# Covering the Strands and Helix of a HemS/ChuX Domain, Change by Change

The surface at stake is a mixed one. Its middle is made of strands lined with nonpolar side chains, a helix with aromatic and charged residues runs along one side, and polar or acidic loops close the edges. It belongs to a haemin-degrading HemS/ChuX domain-containing protein from Halomonas, and the binder is a minibinder of 64 residues. All structures and effects here come from computed models and their interfaces, not from experiments.

Target sequence: MGTRDTPAFTQSMPRLKRPLPEAPNLASEWGAMRDVHQFFALLQRHQLERIEANQLMEGRYTRALPVNALETVLQQASQRALPLMLFVASPGCVQIRTGDLPAPQRARGWLNLFGEQFTLHLDDTAIDQVWQVSKPNRDGGVTSIEAFDAEGSLVLQLYAERQEGVLKDASGGNYWTS

Starting binder sequence: MSDFESKIMEYTLILNDEKDLFKVMDFVEQLKEFFRKRGRNVKVSIDVRKEGGKIIVDLKIEIQ

This is the structural model for those sequences.
């Protein structure tokens, strides 16, 4: 009852587990951005994955957060009635939700959002890294919370729908500002 | 409405501020990259209009 070996066509590289590439001009190019299309062009020019660029810019435009920051941000946003923009992409699902999100509820290890016409079930043990990411643009700046799986794929993004600076981490720093 | 087997997905977003469009555009570009790495092309049509002080964004997403 043996199974033939599967071809090794899935030998993609989780860049999280490899040395970061050198990108000597990355900080100045990142800081000069005026719109979102420049960010993706910047990744392409440097041949960087999004998570690698976040790691290279730590302390300048990005900040690593503990994985439990996702739960904290969602809880505080609900408590303060701060509208969020939530974006999810996976191989089998695309979900876009904006507005007041329900308070997260933890059940059997999963973090759950149960709304009247909205349900999200998040296994946050599948989340490997969480980043606060600030990008300049023509209108000032945009800060997001980005969650990555163990392969380095971005699977969830959060934005505050209103102005930044109202949610705090454990140290008193704002999740949406540097 | 978000069924992976569907080739076309449609979303209507209501934004309070035109500046939030950059957040939607960031996701659109991320979505294209997410599927490109998996061998699939994504076409996105975006229509933006103002109604009653709100910004209405209609997204039509086609995963090929």
């Amino acid at each position: 009852m043996g199974t033939r070996d599967t071809p090794a066509f899935t030998q993609s590289m989780p860049r999280l587990k490899r040395p970061l590439p050198e990108a000597p001009n990355l900080a100045s190019e990142w800081g000069a951005m005026r719109d979102v299309h420049q960010f993706f062009a910047l990744l392409q020019r440097h041949q960087l994955e999004r998570i690698e660029a976040n790691q290279l810019m730590e302390g300048r435009y990005t900040r690593a957060l503990p994985v439990n920051a996702l739960e904290t941000v969602l809880q505080q946003a609900s408590q303060r009635a701060l509208p969020l923009m939530l974006f999810v992409a996976s191989p089998g699902c695309v979900q876009i939700r904006t507005g007041d999100l329900p308070a997260p509820q933890r059940a059997r290890g999963w973090l759950n959002l149960f709304g009247e016409q909205f349900t999200l079930h998040l296994d946050d043990t599948a989340i490997d890294q969480v980043w606060q990411v600030s990008k300049p643009n023509r209108d000032g700046g945009v800060t997001s919370i980005e969650a990555f799986d163990a392969e380095g794929s971005l699977v969830l993004q959060l934005y505050a729908e209103r102005q930044e600076g109202v949610l705090k981490d454990a140290s008193g720093g704002n999740y949406w500002t540097s | 409405m978000s069924d992976f087997e569907s080739k076309i997905m449609e979303y209507t977003l209501i934004l309070n501020d035109e500046k939030d469009l950059f957040k939607v555009m960031d996701f659109v570009e991320q979505l294209k990259e997410f599927f490109r790495k998996r061998g699939r092309n994504v076409k996105v049509s975006i229509d933006v209009r103002k109604e009653g002080g709100k910004i209405i964004v209609d997204l039509k997403i086609e995963i090929q």

On the target, Met85, Phe87, Val88, Val94 and Ile96 form the nonpolar middle. Val36, His37, Phe40 and Arg50 lie in helices, while Asp35, Pro91, Asn137, Ser153 and Glu161 lie in loops. The binder covers this surface with strand 1 and helix 1. In the starting model, its Phe27 sits on the nonpolar middle, its Asp26 pairs with the target's Arg50, and its Lys37 pairs with the target's Glu49.

Each round applies its changes to the template, meaning the design with the best prediction so far. The starting design is the first template.

## Round 1: Y11A/F27Y

What happens when Tyr11 in strand 1 shrinks to alanine and Phe27 in helix 1 gains a hydroxyl as tyrosine?

Prediction: binding is reduced, and the template stays as it was. Tyr11 had packed against the target's Val94 and Ile96 and hydrogen-bonded to the backbone of Val94. Phe27 had filled a space among Phe87, Val88, Val94 and Ile96. The model gives neither replacement a reliable placement. A likely reason is that alanine is too small to replace the tyrosine's contacts, but the two changes cannot be separated.

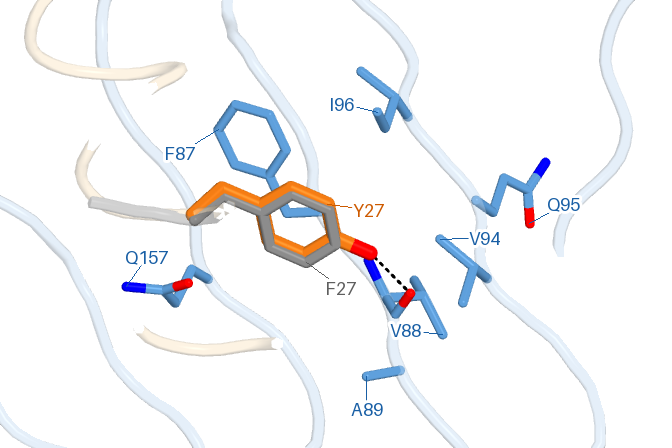
Close-up of F27Y, with the old side chain in gray, the new one in orange and target residues including Phe87, Val88, Val94 and Ile96 in blue. Throughout, dashed lines are the polar contacts of just the one model drawn; the text counts only contacts that most of the models share.

## Round 2: K23W/M25H/F27Y

Three neighbors in helix 1 change: Lys23 to tryptophan, Met25 to histidine and Phe27 to tyrosine. Does the helix sit better on the target?

Prediction: the design is less likely to bind, by the model, so the template is kept. Lys23 had lain along the target's Met85, Val142 and Tyr159 and hydrogen-bonded to the backbone of Ala160. Met25 had only grazed Val36 and His37, and Phe27 had its nonpolar contacts. None of the new side chains is placed with confidence. Tyrosine puts a polar group where Phe27 met mostly nonpolar residues, which may contribute, though the trio hides each one's share.

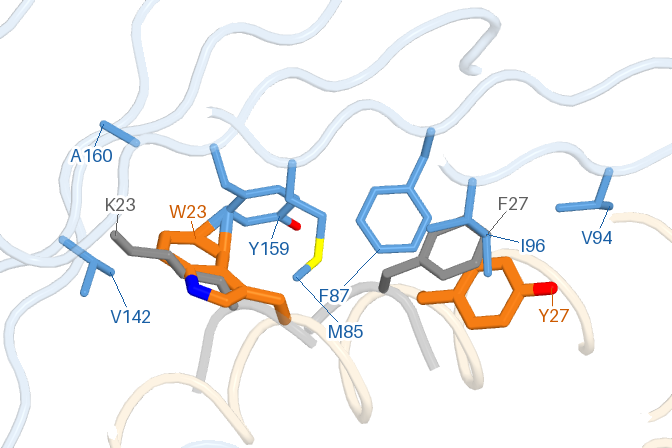
Close-up of K23W and F27Y, with target residues including Met85, Phe87, Val142 and Tyr159.

## Round 3: D26L/L31F

Here helix 1 trades a charge for a nonpolar side chain at Asp26, and a leucine for a larger aromatic at Leu31. Is that a good exchange?

Prediction: affinity falls, and neither change is carried forward. Asp26 had formed a salt bridge with the target's Arg50 and hydrogen bonds with Gln157 and Tyr159, despite having the like-charged Glu146 nearby. Leu31 had rested on Val94. Leucine can form neither the salt bridge nor the hydrogen bonds, which probably costs something. Both new poses are uncertain, and the part played by L31F is unknown.

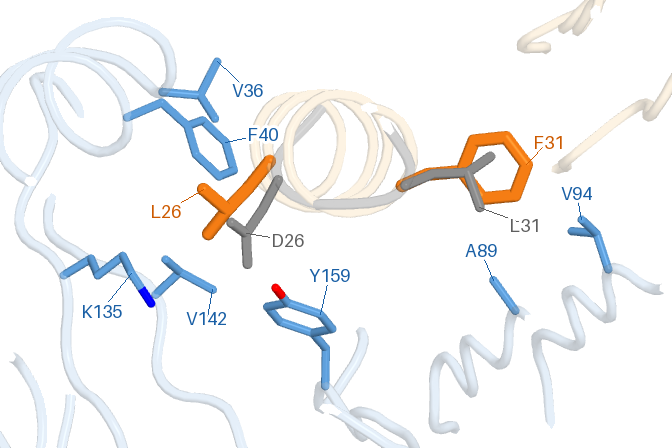
Close-up of D26L and L31F, with target residues including Val36, Phe40, Val94 and Tyr159.

## Round 4: M9E/L13M

Both changes fall in strand 1. Met9 becomes a charged glutamate, and Leu13 becomes the longer, more flexible methionine. What does the pair do?

Prediction: binding is improved, and both changes enter the template. Met9 had packed on the target's Val94, whereas Glu9 makes only slight contact there. Leu13 had met Ile96, and Met13 now covers Ile96 and Thr98. The longer side chain's wider reach may help, but the contacts do not show whether one change or both are responsible.

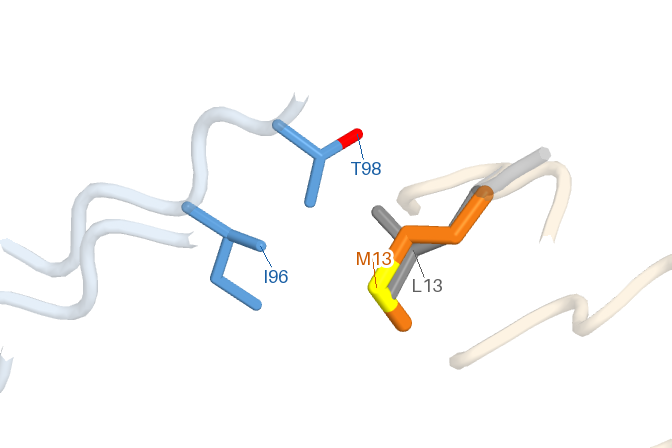
Close-up of L13M, with the target's Ile96 and Thr98.

## Round 5: E9D

Glutamate at position 9 is shortened to aspartate, which keeps the negative charge. Does the length matter?

Prediction: binding is essentially unchanged, so Glu9 remains in the template. Either side chain just touches the target's Val94, although the binder's Tyr11 loses its packing on that residue in the new model. With the charge kept and so little contact at stake, a small effect is reasonable.

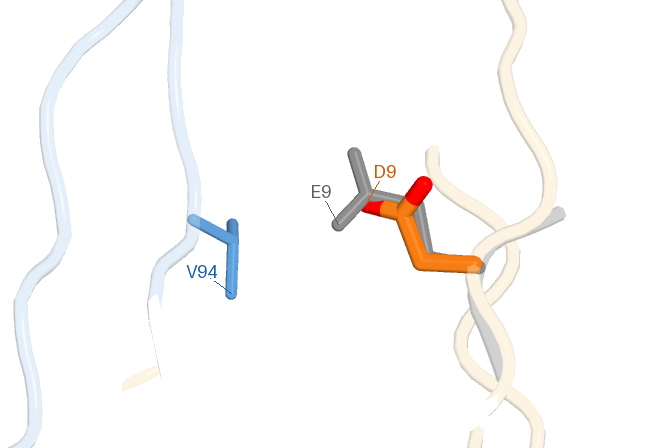
Close-up of E9D, with the target's Val94.

## Round 6: K7F

Near the start of strand 1, the charged Lys7 is replaced by the aromatic phenylalanine. What does a ring do here?

Prediction: the design is more likely to bind, by the model, and Phe7 joins the template. Lys7 had no lasting contact with the target, whereas Phe7 packs against Gly92, Cys93 and Val94. Elsewhere, the binder's Arg40 gains a hydrogen bond to the backbone of Pro91, while Tyr11 and Met13 lose some packing. As the only change made, K7F accounts for the predicted gain, probably because a nonpolar ring now covers surface that the lysine left open.

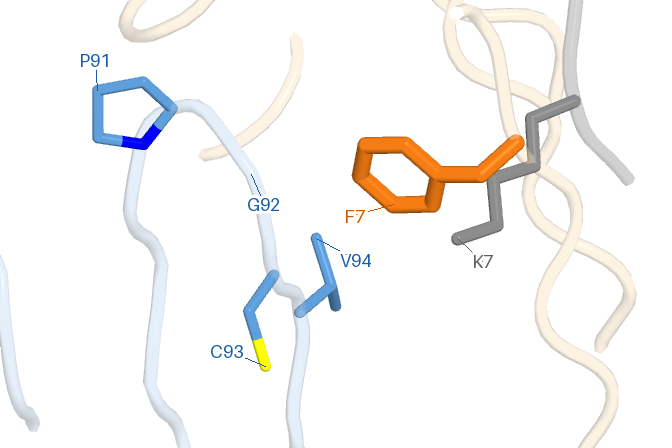
Close-up of K7F, with the target's Pro91, Gly92, Cys93 and Val94.

## Round 7: K19E/D20Q/Q30E

Charges are redistributed along helix 1: Lys19 becomes acidic, Asp20 becomes neutral and Gln30 becomes acidic. How does the interface respond?

Prediction: affinity falls sharply, and the template does not change. Lys19 had packed on the target's Asp139, Val142 and Gln163 and hydrogen-bonded to the backbone of Asp139. Asp20 had touched Met85, with the like-charged Glu161 close by. Gln30 had hydrogen-bonded to Arg50 and packed on Leu154. All three replacements lack a dependable pose. Losing lysine's positive charge beside Asp139 could hurt, but this round cannot single out a cause.

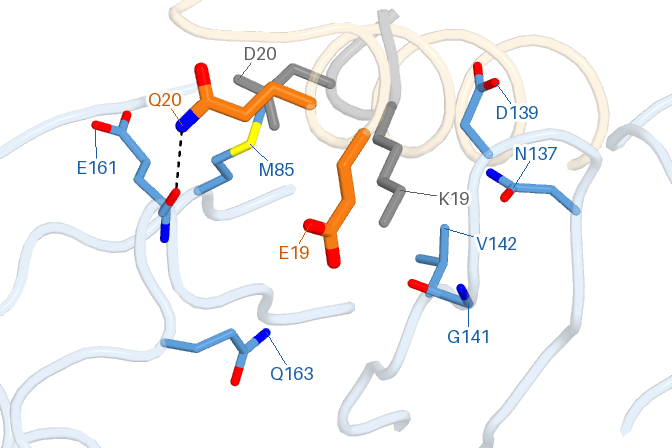
Close-up of K19E and D20Q, with target residues including Met85, Asn137, Asp139 and Glu161.

## Round 8: D20Q

Now Asp20 in helix 1 becomes glutamine on its own, losing its charge while keeping a polar side chain. Does it matter?

Prediction: binding is strongly reduced, and Asp20 stays in the template. This is surprising, because aspartate sat near the target's like-charged Glu161, and neutral glutamine should ease that repulsion. The model does not place Gln20 confidently, and the contacts offer no clear explanation for so large a drop.

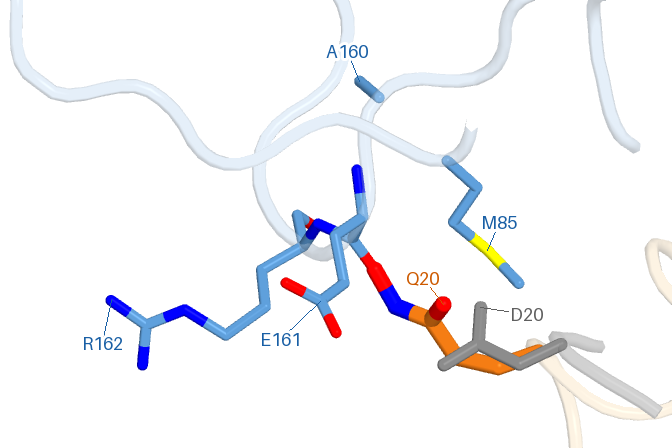
Close-up of D20Q, with the target's Met85, Ala160, Glu161 and Arg162.

## Round 9: K23R/D26Q/F34M

One positive residue replaces another at Lys23, Asp26 loses its charge, and Phe34 gives way to a flexible methionine. All three are in helix 1. What is the combined effect?

Prediction: the design is far less likely to bind, by the model, and the template stands. Arg23 keeps every contact that Lys23 made with Met85, Val142, Tyr159 and the backbone of Ala160. Gln26 hydrogen-bonds to the backbone of Val36 but loses the salt bridge with Arg50 and the hydrogen bonds with Gln157 and Tyr159. Met34 still reaches Ala89 and Ser90 but no longer Pro91 or Ser153. The lost charge pairing is a plausible contributor, though F34M could matter too.

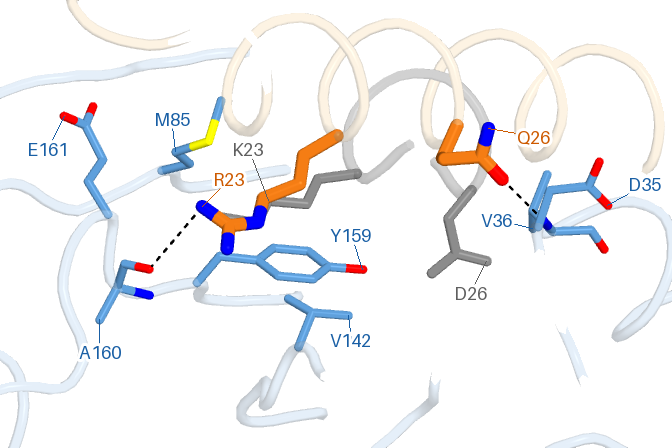
Close-up of K23R and D26Q, with target residues including Val36, Met85, Tyr159 and Ala160.

## Round 10: F27L

Phe27, in the middle of helix 1, becomes leucine, still nonpolar but without a ring. Is being nonpolar enough?

Prediction: affinity drops by a large margin, and Phe27 is retained. The phenylalanine packs among the target's Phe87, Val88, Val94 and Ile96, while the leucine has no trustworthy placement. Since nothing else changed, the loss belongs to this substitution. It suggests that the size and flat shape of the aromatic ring matter here, beyond its nonpolar character.

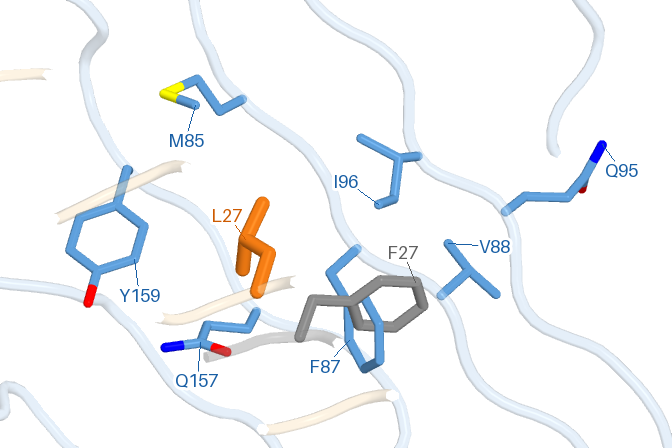
Close-up of F27L, with target residues including Phe87, Val88, Ile96 and Tyr159.

## Round 11: D20S/L59K/I61M

Asp20 in helix 1 becomes the small, neutral serine, while in strand 3 Leu59 becomes lysine and Ile61 becomes methionine. What follows?

Prediction: binding is greatly reduced, so all three changes are dropped. Asp20 had packed on the target's Met85. Leu59 only brushed Ile96, and Ile61 lightly touched Val94 and Ile96. None of the new side chains has a settled position. Serine is too short to stand in easily for aspartate, which may be part of the loss, but the strand 3 changes could also contribute.

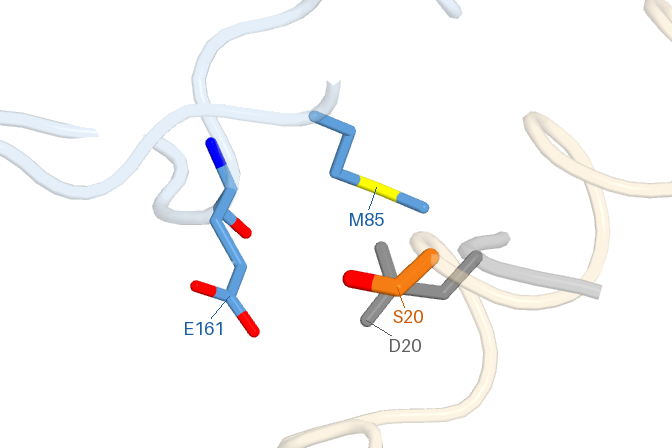
Close-up of D20S, with the target's Met85 and Glu161.

## Round 12: L15M/F27W/F35A

Strand 1 receives methionine at Leu15. In helix 1, Phe27 grows to tryptophan and Phe35 is cut back to alanine. Does the trade work?

Prediction: the design is much less likely to bind, by the model, and the template is untouched. Leu15 had hardly met the target's Met85, but Phe27 had its full set of nonpolar contacts and Phe35 packed on Pro91 and Val94. No replacement is positioned with confidence. Alanine removes most of the Phe35 side chain, a likely source of lost contact, while the effect of the larger ring at position 27 cannot be isolated.

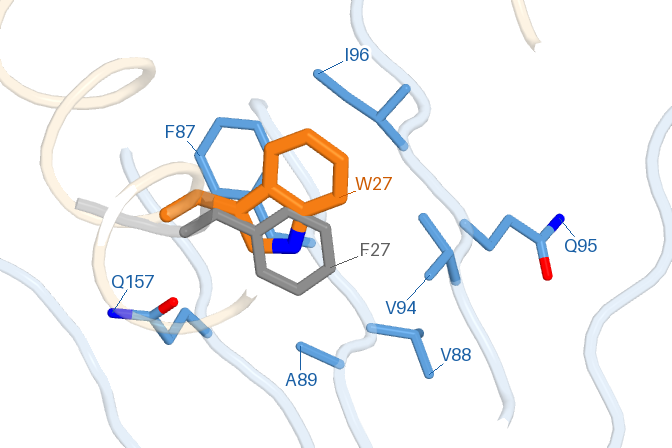
Close-up of F27W, with target residues including Phe87, Val88, Val94 and Ile96.

## Round 13: D20Q/F22Y/F35Y

Three changes in helix 1 bring glutamine to position 20 and a hydroxyl to each of two phenylalanines, Phe22 and Phe35. What does the combination do?

Prediction: binding is improved, and all three changes move into the template. Gln20 now packs on the target's Met85 and Glu161 and hydrogen-bonds to the backbone of Glu161. Tyr22 keeps the contacts with Asp35, Val36 and Val142 and adds Asn137. Tyr35 stays on Pro91 and Val94 while hydrogen-bonding to the backbone of Ser90 and Cys93. Adding polar groups while keeping both rings may explain the gain. D20Q alone had the opposite effect, so its value appears to depend on its companions.

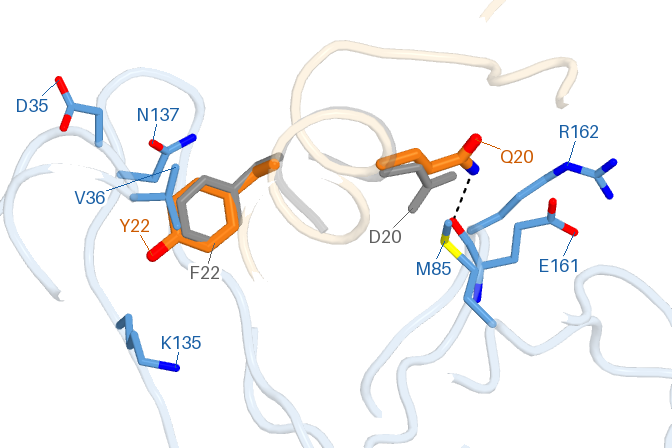
Close-up of F22Y and D20Q, with target residues including Asp35, Met85, Asn137 and Glu161.

## Round 14: Y11F

Tyr11 in strand 1 loses only its hydroxyl. Is that group needed?

Prediction: affinity stays about level, and the template keeps Tyr11. The tyrosine had hydrogen-bonded to the backbone of the target's Val94 and packed on Ile96. Phe11 gives up the hydrogen bond but packs on Val94, Gln95 and Ile96. The added packing may offset the lost polar contact.

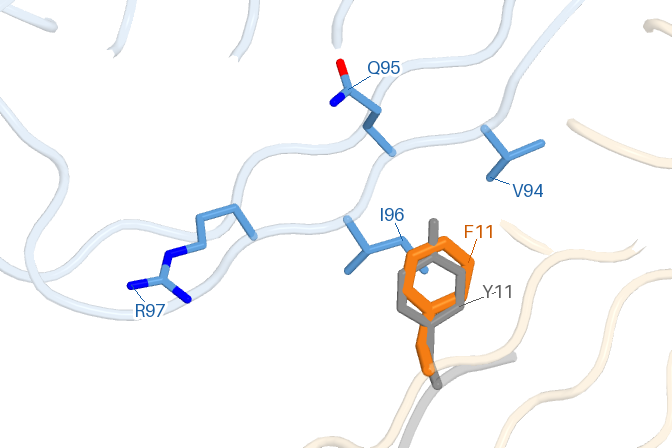
Close-up of Y11F, with the target's Val94, Gln95, Ile96 and Arg97.

## Round 15: Y11F/K19E/K23I

Phe11 returns in strand 1, joined by two helix 1 changes that remove positive charges: Lys19 to glutamate and Lys23 to isoleucine. What does the set do?

Prediction: affinity rises, and the three changes enter the template. Phe11 again packs on the target's Val94, Gln95 and Ile96. Glu19 gives up the lysine's contacts with Asp139, Val142 and the backbone of Gly141 for a hydrogen bond with Asn137. Ile23 loses a salt bridge with Glu164 but packs on Val36, Met85, Phe87 and Tyr159, where a compact nonpolar side chain seems well suited. Y11F alone made no difference, so the gain needs K19E, K23I or the combination.

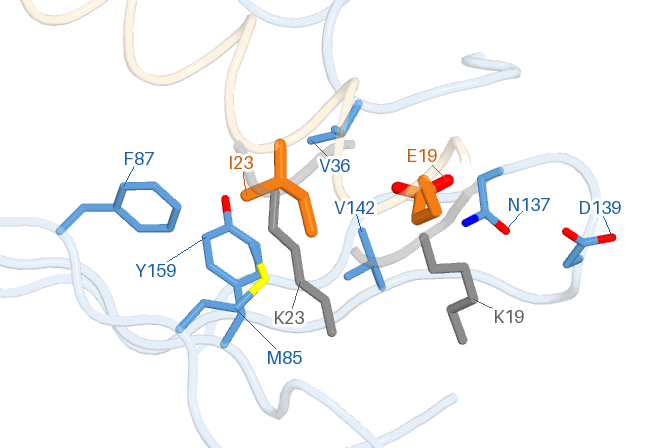
Close-up of K23I and K19E, with target residues including Val36, Met85, Phe87 and Asn137.

## The final design

The last template is the best design overall. It carries K7F, M9E, Y11F, L13M, K19E, D20Q, F22Y, K23I and F35Y, and its predicted binding is far better than that of the starting design.

Final binder sequence: MSDFESFIEEFTMILNDEEQLYIVMDFVEQLKEFYRKRGRNVKVSIDVRKEGGKIIVDLKIEIQ

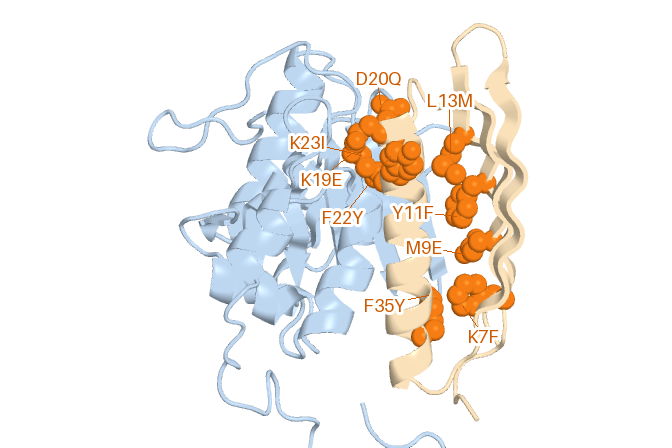
The whole final complex, with the target in pale blue, the binder in pale orange and the side chains that differ from the start as orange spheres.

## What this target wants from a binder

The predictions favor an aromatic anchor at the nonpolar middle. Binder position 27 should stay phenylalanine: leucine alone is predicted to cost a great deal, and tyrosine and tryptophan appear only in combinations that lose. A ring at position 7 is clearly favored over lysine, covering the target's Gly92 and Cys93. Position 11 accepts phenylalanine or tyrosine about equally, while alanine was part of a losing pair.

Position 35 seems to want a ring that also carries a polar group, since tyrosine there reaches both Val94 and the nearby backbone. Position 23 seems to suit a compact nonpolar side chain facing Met85 and Phe87. Both lessons rest on combined changes. Position 13 may benefit from methionine's reach, with the same doubt, and position 9 tolerates either acid.

Charge deserves care at the edges. The predictions favor keeping Asp26 opposite the target's Arg50, as both sets that replaced it lost, though never in isolation. Positions 19 and 20 depend on context: glutamate at 19 and glutamine at 20 each appear in both losing and winning sets, and glutamine at 20 is harmful alone in the earlier template. Such changes are best judged together with their neighbors. What to avoid, above all, is giving up the ring at position 27.